The starting design is a nanobody set against the helices and adjoining loops of a carrier domain-containing protein from Streptomyces.

Target sequence: MTAAGEVMTETTPLTQERIVRWFADFLAEILDTSPEAIDPTAPLDQLGADSATVLVICARLREDLGARVRPKDVLQHFTAEGVARYLAGPVPAKG

Starting nanobody: DVQLVESGGGLVQPGGSLRLSCAASESIAGIPLMAWYRQGPGEQRELVAVILKSEFEVYADSVKGRFTISRDNAKNMVYLLMSNLRPEDTAVYYCNRRRSGPWGQGTQVTVSS

Here is the predicted structure of the unmutated complex.
């Protein structure tokens, strides 16, 4: 019985690295570019995100990763890395 | 530039329903995001609903449970089915890829009290 056999399930722990990777993949799809072109330290609005994009980010973070975030939290943290750090904090984010 | 023409608006009573249509001049199949916006008298344009290429749907809180966005890539159409309409839904409705222009003429929805 392997200890690591199905770690790839949707119940994998939510780490900052996992969330940053999610942002790279998702924003690349929405902006029609490659994940390598997504700088996680760049302001989201400079990457082309607008209010519609922010709402979609919030909804898809919840759907894909089970992470709850409000549009204002995305705007406050500015970057994919900042949002990821906020969501992966040492205590479960309580809003 | 992709041209988008909105239609289907009209005058309805509170509680009524309408289906808005957005006809695109070019294929929408590869467009990652299509959205409906609205602008009431003296108000800023606000987001109503979004549909992704994957058909994932997102709604503004004010319309959740009453409006349904959909897309038909074969017909180059995006739709907004509005039900249980309220006077505060009165606005010109616009279809666009995101908040950026250019904007079409829109279609007027008037919900009379």
């Amino acid at each position: 019985m392997t200890a690591a056999g199905e770690v790839m399930t949707e119940t994998t722990p939510l780490t900052q690295e996992r969330i940053v990777r999610w942002f790279a993949d998702f924003l690349a799809e929405i902006l029609d570019t490659s994940p390598e072109a997504i700088d996680p330290t760049a302001p989201l609005d400079q990457l082309g995100a607008d209010s519609a994009t922010v709402l979609v980010i919030c909804a898809r973070l919840r759907e894909d990763l089970g992470a709850r975030v409000r549009p204002k939290d995305v705007l406050q943290h500015f970057t994919a890395e900042g949002v990821a750090r906020y969501l992966a904090g040492p205590v479960p984010a309580k809003g | 530039d992709v041209q988008l023409v909105e239609s289907g608006g009209g005058l309805v009573q509170p509680g009524g329903s309408l289906r808005l249509s957005c006809a695109a001049s070019e294929s929408i199949a590869g467009i990652p995001l299509m959205a409906w916006y609205r602008q009431g008298p003296g108000e800023q344009r606000e987001l109503v609903a979004v549909i992704l290429k994957s058909e994932f749907e997102v709604y503004a809180d004010s319309v959740k449970g009453r409006f349904t966005i959909s897309r038909d890539n074969a017909k180059n159409m995006v739709y907004l089915l509005m039900s249980n309409l309220r006077p505060e839904d009165t606005a010109v409705y616009y279809c666009n890829r995101r908040r950026s222009g250019p904007w079409g003429q829109g279609t007027q929805v008037t919900v009379s009290s």

Residues are numbered sequentially along each chain, not by an antibody scheme. Every structure and change in binding described here is a computed prediction rather than a laboratory measurement.

CDR2 supplies most of a largely hydrophobic interface. The binder's Val50 and Val58, with framework Leu47, cover a target patch formed by Ala52, Leu55, Val56 and Ala59. Binder Leu52 rests against the target's Phe26, Ile30 and Val56, while binder Phe56 lies along its Ala59, Arg60 and Glu63. Pro32 in CDR1 also meets target Ile30, and Arg99 in CDR3 makes a backbone hydrogen bond to target Asp50. Each round mutates the current lead, initially this design.

The first round changes phenylalanine 56 to tyrosine and arginine 99 to glutamate, and the nanobody is predicted to bind more tightly. Binder Tyr56 leaves target Ala59 but stays against Arg60 and Glu63, now hydrogen bonding to the latter. Binder Glu99 keeps the backbone bond to target Asp50, settles against that residue, and adds hydrogen bonds to the side chain and backbone of Ser51. Either position could account for the gain, and both mutations are carried forward.

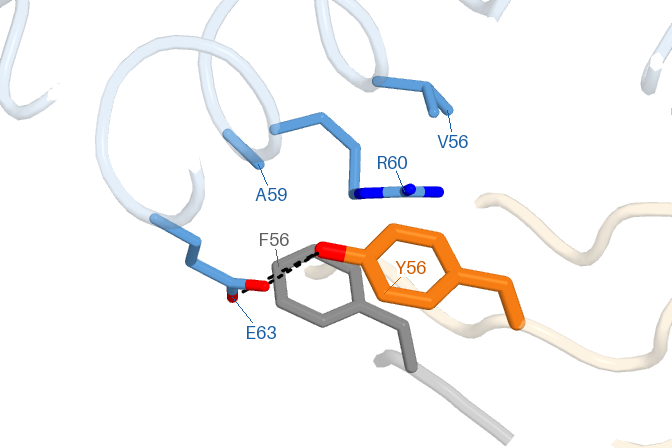
Phenylalanine 56 to tyrosine, with the old side chain in gray, the new in orange, and target Val56, Ala59, Arg60 and Glu63 in blue. Only one of the repeated predictions is pictured each time, with dashes for its possible hydrogen bonds; only those that persist from model to model count as bonds in the text.

The variant with valine 58 to tyrosine and tyrosine 59 to tryptophan is expected to bind about as well as the current lead, which stays in place. Binder Tyr58 covers the same target residues as valine, Leu55, Val56 and Ala59, while Trp59 finds no lasting partner. Binder Ser54 gains a hydrogen bond to target Glu29, but binder Val50 and Leu52 lose some packing, so the changes may cancel.

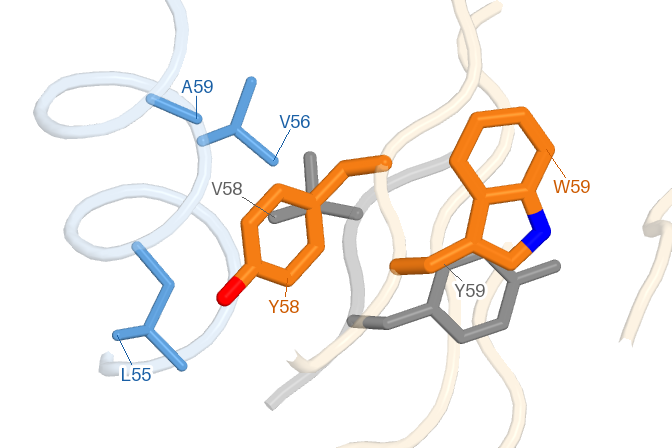
Valine 58 to tyrosine and tyrosine 59 to tryptophan, with target Leu55, Val56 and Ala59.

The computed effect of lysine 53 to arginine with arginine 98 to lysine is an improvement. Whereas binder Lys53 has no stable contact, Arg53 forms a salt bridge with target Asp32 and a hydrogen bond to the backbone of Glu29, a pairing suited to its broad guanidinium group. Binder residue 98 only grazes target Asp50 in either form, making Arg53 the likelier contributor, although it is not tested alone. Both mutations join the lead.

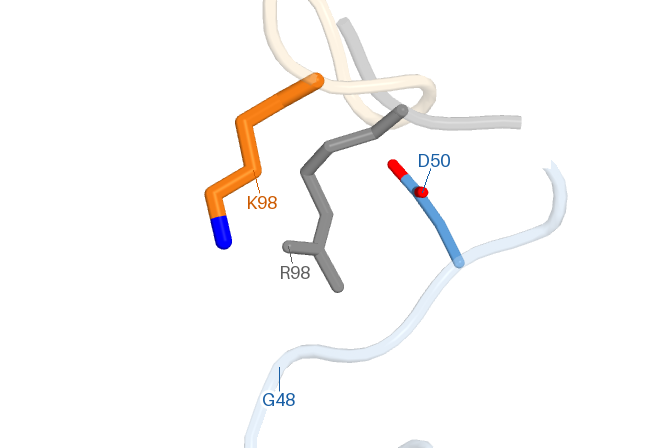
Arginine 98 to lysine, with target Gly48 and Asp50.

With arginine 53 to asparagine and tyrosine 56 to aspartate, the nanobody is modelled as binding more loosely. The shorter Asn53 no longer reaches target Glu29 or Asp32. Binder Asp56 gains a salt bridge to target Arg60 but gives up the ring's packing along the helix and its hydrogen bond to Glu63. The new charge pair apparently cannot repay these losses.

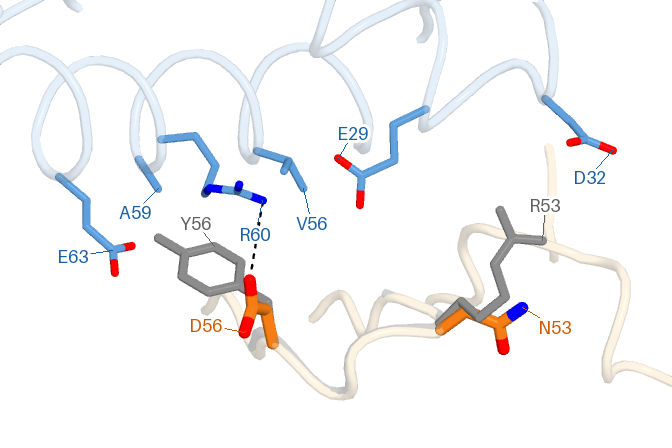
Tyrosine 56 to aspartate and arginine 53 to asparagine, with target Glu29, Asp32, Arg60 and Glu63.

The variant carrying tyrosine 56 to phenylalanine and glutamate 99 to asparagine is predicted to bind worse. Binder Phe56 still meets target Arg60 and Glu63, but lacks the hydroxyl for hydrogen bonding and loses touch with Val56 and Ala59. Binder Asn99 remains beside target Asp50 without bonding to it or to Ser51. Similar shapes thus seem insufficient once the polar interactions go.

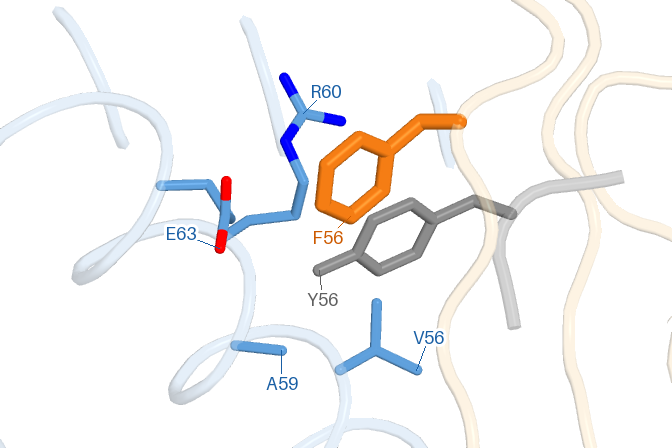
Tyrosine 56 to phenylalanine, with target Val56, Ala59, Arg60 and Glu63.

In the sixth round, glycine 30 to glutamine and leucine 52 to proline bring a large reduction in predicted binding. Binder Pro52 retains target Val56 but loses Ile30, and binder Gln30 makes no persistent contact, although Leu33 gains one with target Thr53. Introducing proline and removing glycine both restrict the backbone, which may distort the binding loops.

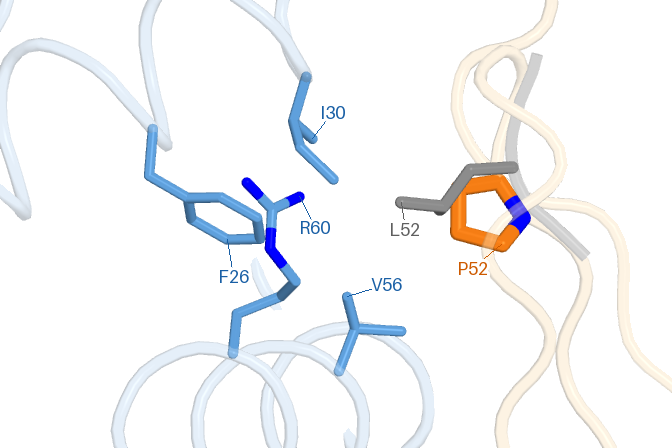
Leucine 52 to proline, with target Phe26, Ile30, Val56 and Arg60.

Mutating leucine 33 to valine and glutamate 99 to histidine is expected to loosen binding greatly. In the current lead, binder Leu33 touches target Ala52, and Glu99 bonds to target Asp50 and Ser51. The variant cannot be placed reliably on the target, so losing those interactions is only a possible explanation.

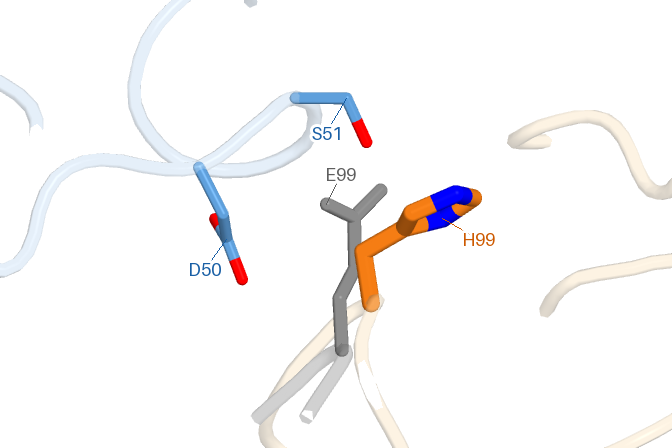
Glutamate 99 to histidine, with target Asp50 and Ser51.

The variant with glycine 30 to asparagine and tyrosine 59 to leucine is computed to bind about as well as the current lead and is not adopted. Both positions remain peripheral, brushing target Asp32 and Leu55 respectively. Binder Pro32 gains contact with target Asp32 as Arg53 loses its salt bridge there, and binder Tyr56 slips off target Val56, with little apparent net effect.

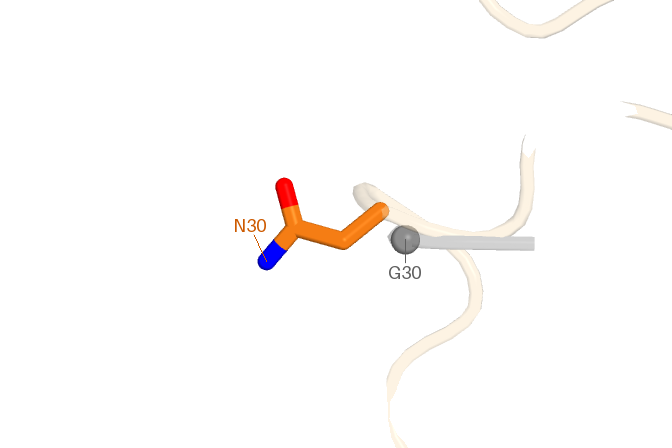
Glycine 30 to asparagine, with no target residue near enough to be drawn.

Judged against the current lead, leucine 52 to glutamine with glycine 101 to alanine improves predicted binding. Binder Gln52 gives up target Ile30 but stays against Val56 and hydrogen bonds to Arg60, suggesting that an amide suits this boundary between nonpolar and charged surface. Binder Ala101 has no regular partner, so any contribution is probably indirect. Elsewhere, binder Leu33 shifts from target Ala52 to Thr53, binder Tyr56 leaves target Val56, and Glu99 loses its bond to the backbone of target Ser51. Both mutations are kept.

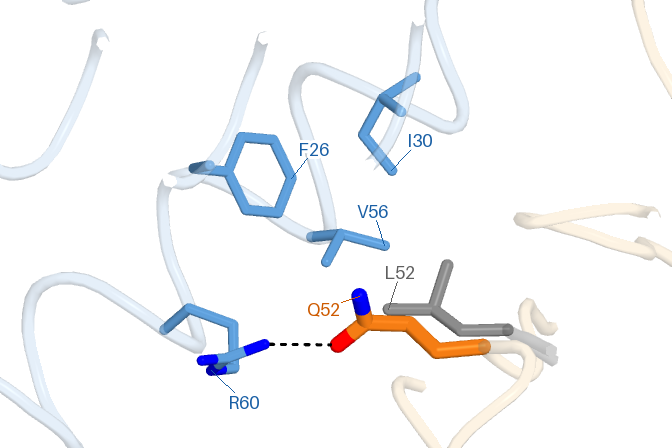
Leucine 52 to glutamine, with target Phe26, Ile30, Val56 and Arg60.

The tenth round changes tyrosine 56 to histidine and valine 58 to lysine, and modelled binding becomes far looser. The original side chains together cover target Leu55, Val56, Ala59, Arg60 and Glu63. Forcing a charged lysine onto the nonpolar part of that surface is plausibly costly, but no trustworthy arrangement of the complex emerges to confirm it.

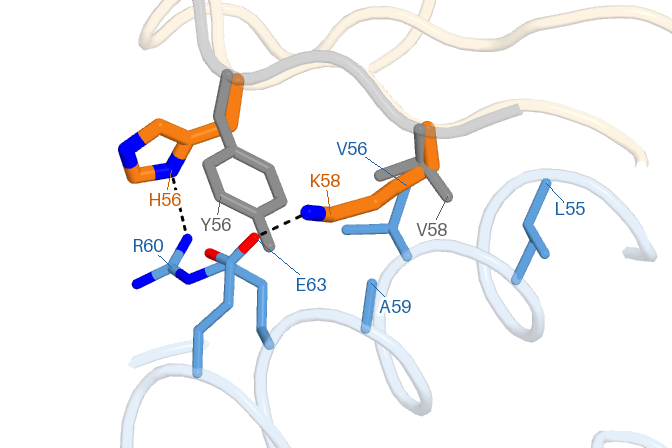
Valine 58 to lysine and tyrosine 56 to histidine, with target Leu55, Val56, Ala59, Arg60 and Glu63.

The variant combining tyrosine 56 to serine and glutamate 99 to aspartate is predicted to bind worse. The binder's small Ser56 abandons the ring's contacts with target Ala59, Arg60 and Glu63, whereas Asp99 preserves the hydrogen bonds to target Asp50 and Ser51. This points toward the missing ring, without excluding a cost from the shorter acid.

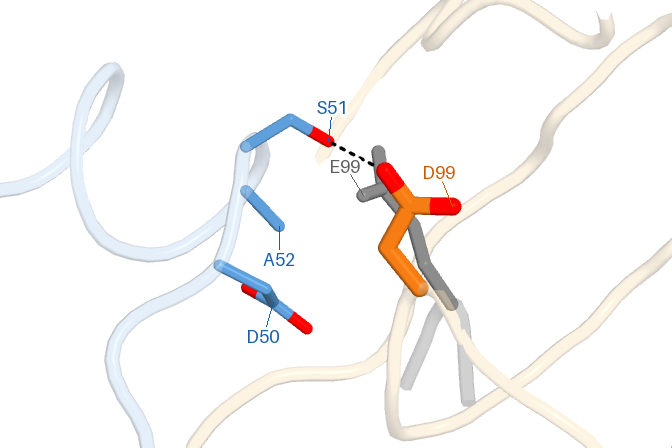
Glutamate 99 to aspartate, with target Asp50, Ser51 and Ala52.

The expected effect of leucine 33 to serine with valine 58 to glycine is a large reduction in binding. In the current lead, binder Leu33 lies against target Ile30 and Thr53, and binder Val58 against target Leu55, Val56 and Ala59. Both mutations strip away hydrophobic surface, a likely cause, though the variant's placement is too uncertain to interpret.

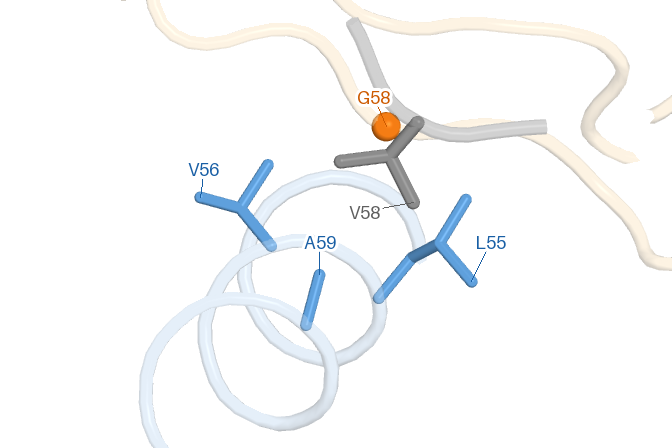
Valine 58 to glycine, with target Leu55, Val56 and Ala59.

With valine 50 to isoleucine and glutamine 52 to glutamate, the nanobody is computed to bind more loosely. Binder Ile50 adds target Leu55 to its contacts, and binder Glu52 forms a salt bridge with target Arg60 but also approaches the negatively charged Glu29. Repulsion there, or crowding by the larger isoleucine, may outweigh the added interactions.

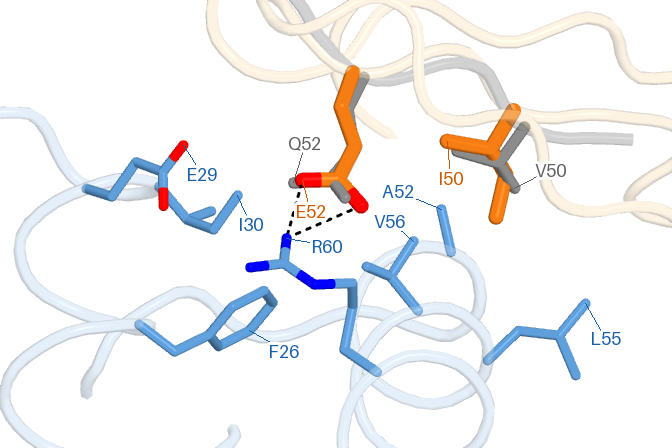
Glutamine 52 to glutamate and valine 50 to isoleucine, with target Glu29, Ala52, Leu55, Val56 and Arg60.

The variant bearing glutamine 52 to histidine and lysine 98 to glutamine is predicted to bind far worse. Binder His52 touches target Ile30 in place of Val56 and loses the hydrogen bond to Arg60, perhaps because a rigid ring cannot follow glutamine's path. Binder Gln98 still only skims target Asp50, although removing a positive charge near that acid could also matter.

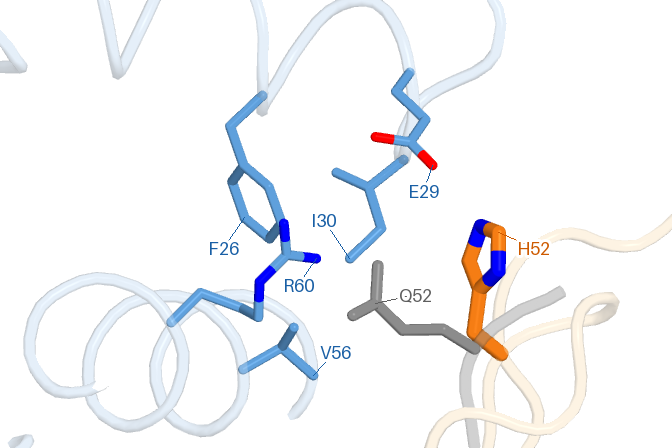
Glutamine 52 to histidine, with target Phe26, Glu29, Ile30, Val56 and Arg60.

In the fifteenth round, tyrosine 56 to tryptophan and glutamate 99 to aspartate sharply reduce modelled binding. Despite its size, binder Trp56 meets only target Glu63, leaving Ala59 and Arg60. Binder Asp99 again keeps the bonds to target Asp50 and Ser51, so a poorly fitting indole is the more plausible cause.

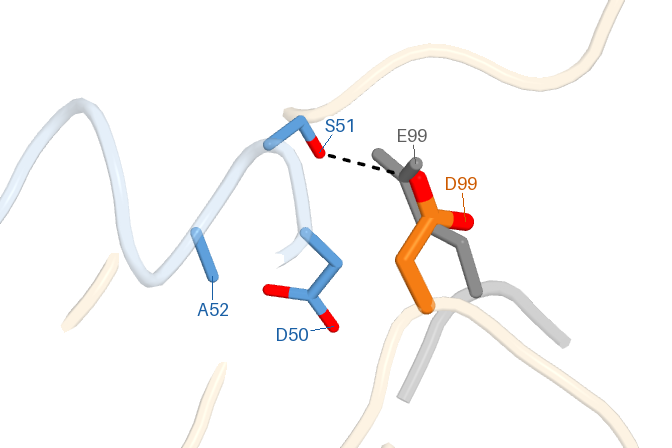
Glutamate 99 to aspartate, beside target Asp50, Ser51 and Ala52.

Changing glutamine 52 to leucine and lysine 98 to glycine is expected to make binding much looser. Binder Leu52 recovers target Ile30 but cannot hydrogen bond to Arg60. Binder Leu33 moves back from target Thr53 to Ala52, and binder Arg53 loses its salt bridge to target Asp32. Since earlier leads accommodate leucine, a more flexible CDR3 or the lost charge at position 98 may share responsibility.

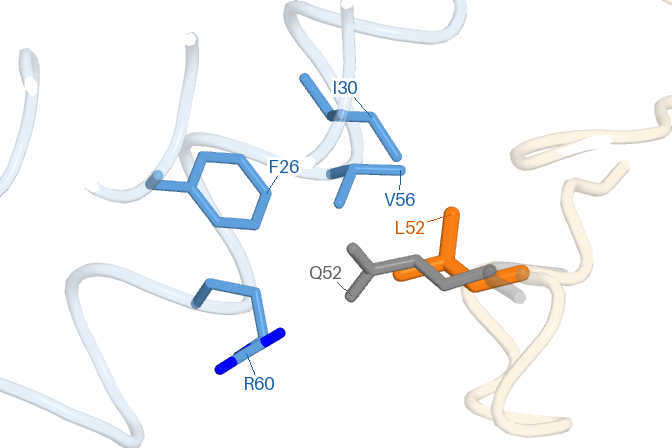
Glutamine 52 to leucine, with target Phe26, Ile30, Val56 and Arg60.

The variant with arginine 53 to glutamate and glutamate 99 to tryptophan is predicted to bind far worse. One mutation reverses the charge facing target Asp32, and the other substitutes a bulky ring for the acid that bonds to target Ser51. Either could be disruptive, but no dependable model of the complex is available to distinguish them.

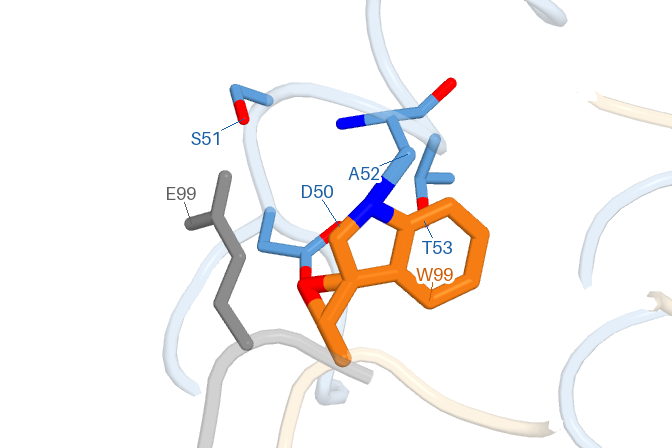
Glutamate 99 to tryptophan, with target Asp50, Ser51, Ala52 and Thr53.

The best design overall comes from the ninth round and differs from the start by Gln52, Arg53, Tyr56, Lys98, Glu99 and Ala101. It is predicted to bind far better than the starting nanobody, with moderate confidence in the modelled interface.

Final nanobody: DVQLVESGGGLVQPGGSLRLSCAASESIAGIPLMAWYRQGPGEQRELVAVIQRSEYEVYADSVKGRFTISRDNAKNMVYLLMSNLRPEDTAVYYCNRKESAPWGQGTQVTVSS

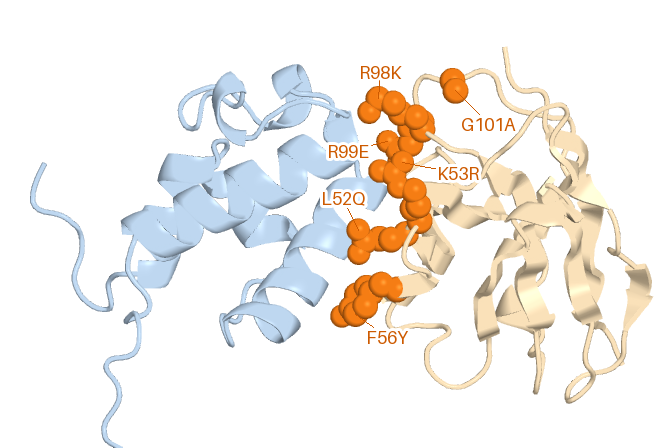
The final complex, with the target in pale blue, the binder in pale orange, and side chains that differ from the start as orange spheres.

The predictions favor a hydrophobic center bordered by well-placed polar groups. The binder's Leu47, Val50 and Val58 cover the target helix from Ala52 to Ala59, while its Pro32 and Leu33 extend the nonpolar contact toward target Ile30. Binder position 58 tolerates tyrosine, but variants with lysine or glycine there, or a smaller residue at 33, fare much worse. At binder position 56, tyrosine is preferred for lying along target Ala59, Arg60 and Glu63, even though its early hydrogen bond is not evident in the final design.

Around this center, the predictions favor a neutral amide at binder position 52 for target Arg60, arginine at 53 for target Asp32 and the Glu29 backbone, and glutamate at 99 for target Ser51, despite the like charge of neighboring Asp50. Binder positions 30 and 59 offer little direct contact, and the roles of Lys98 and Ala101 remain unresolved. The substitutions to avoid appear to be those that remove central packing, place an acid near target Glu29 or Asp32, put proline or histidine at binder position 52, or put a ring at 99. Because every round pairs its mutations, these preferences for individual positions remain inferences.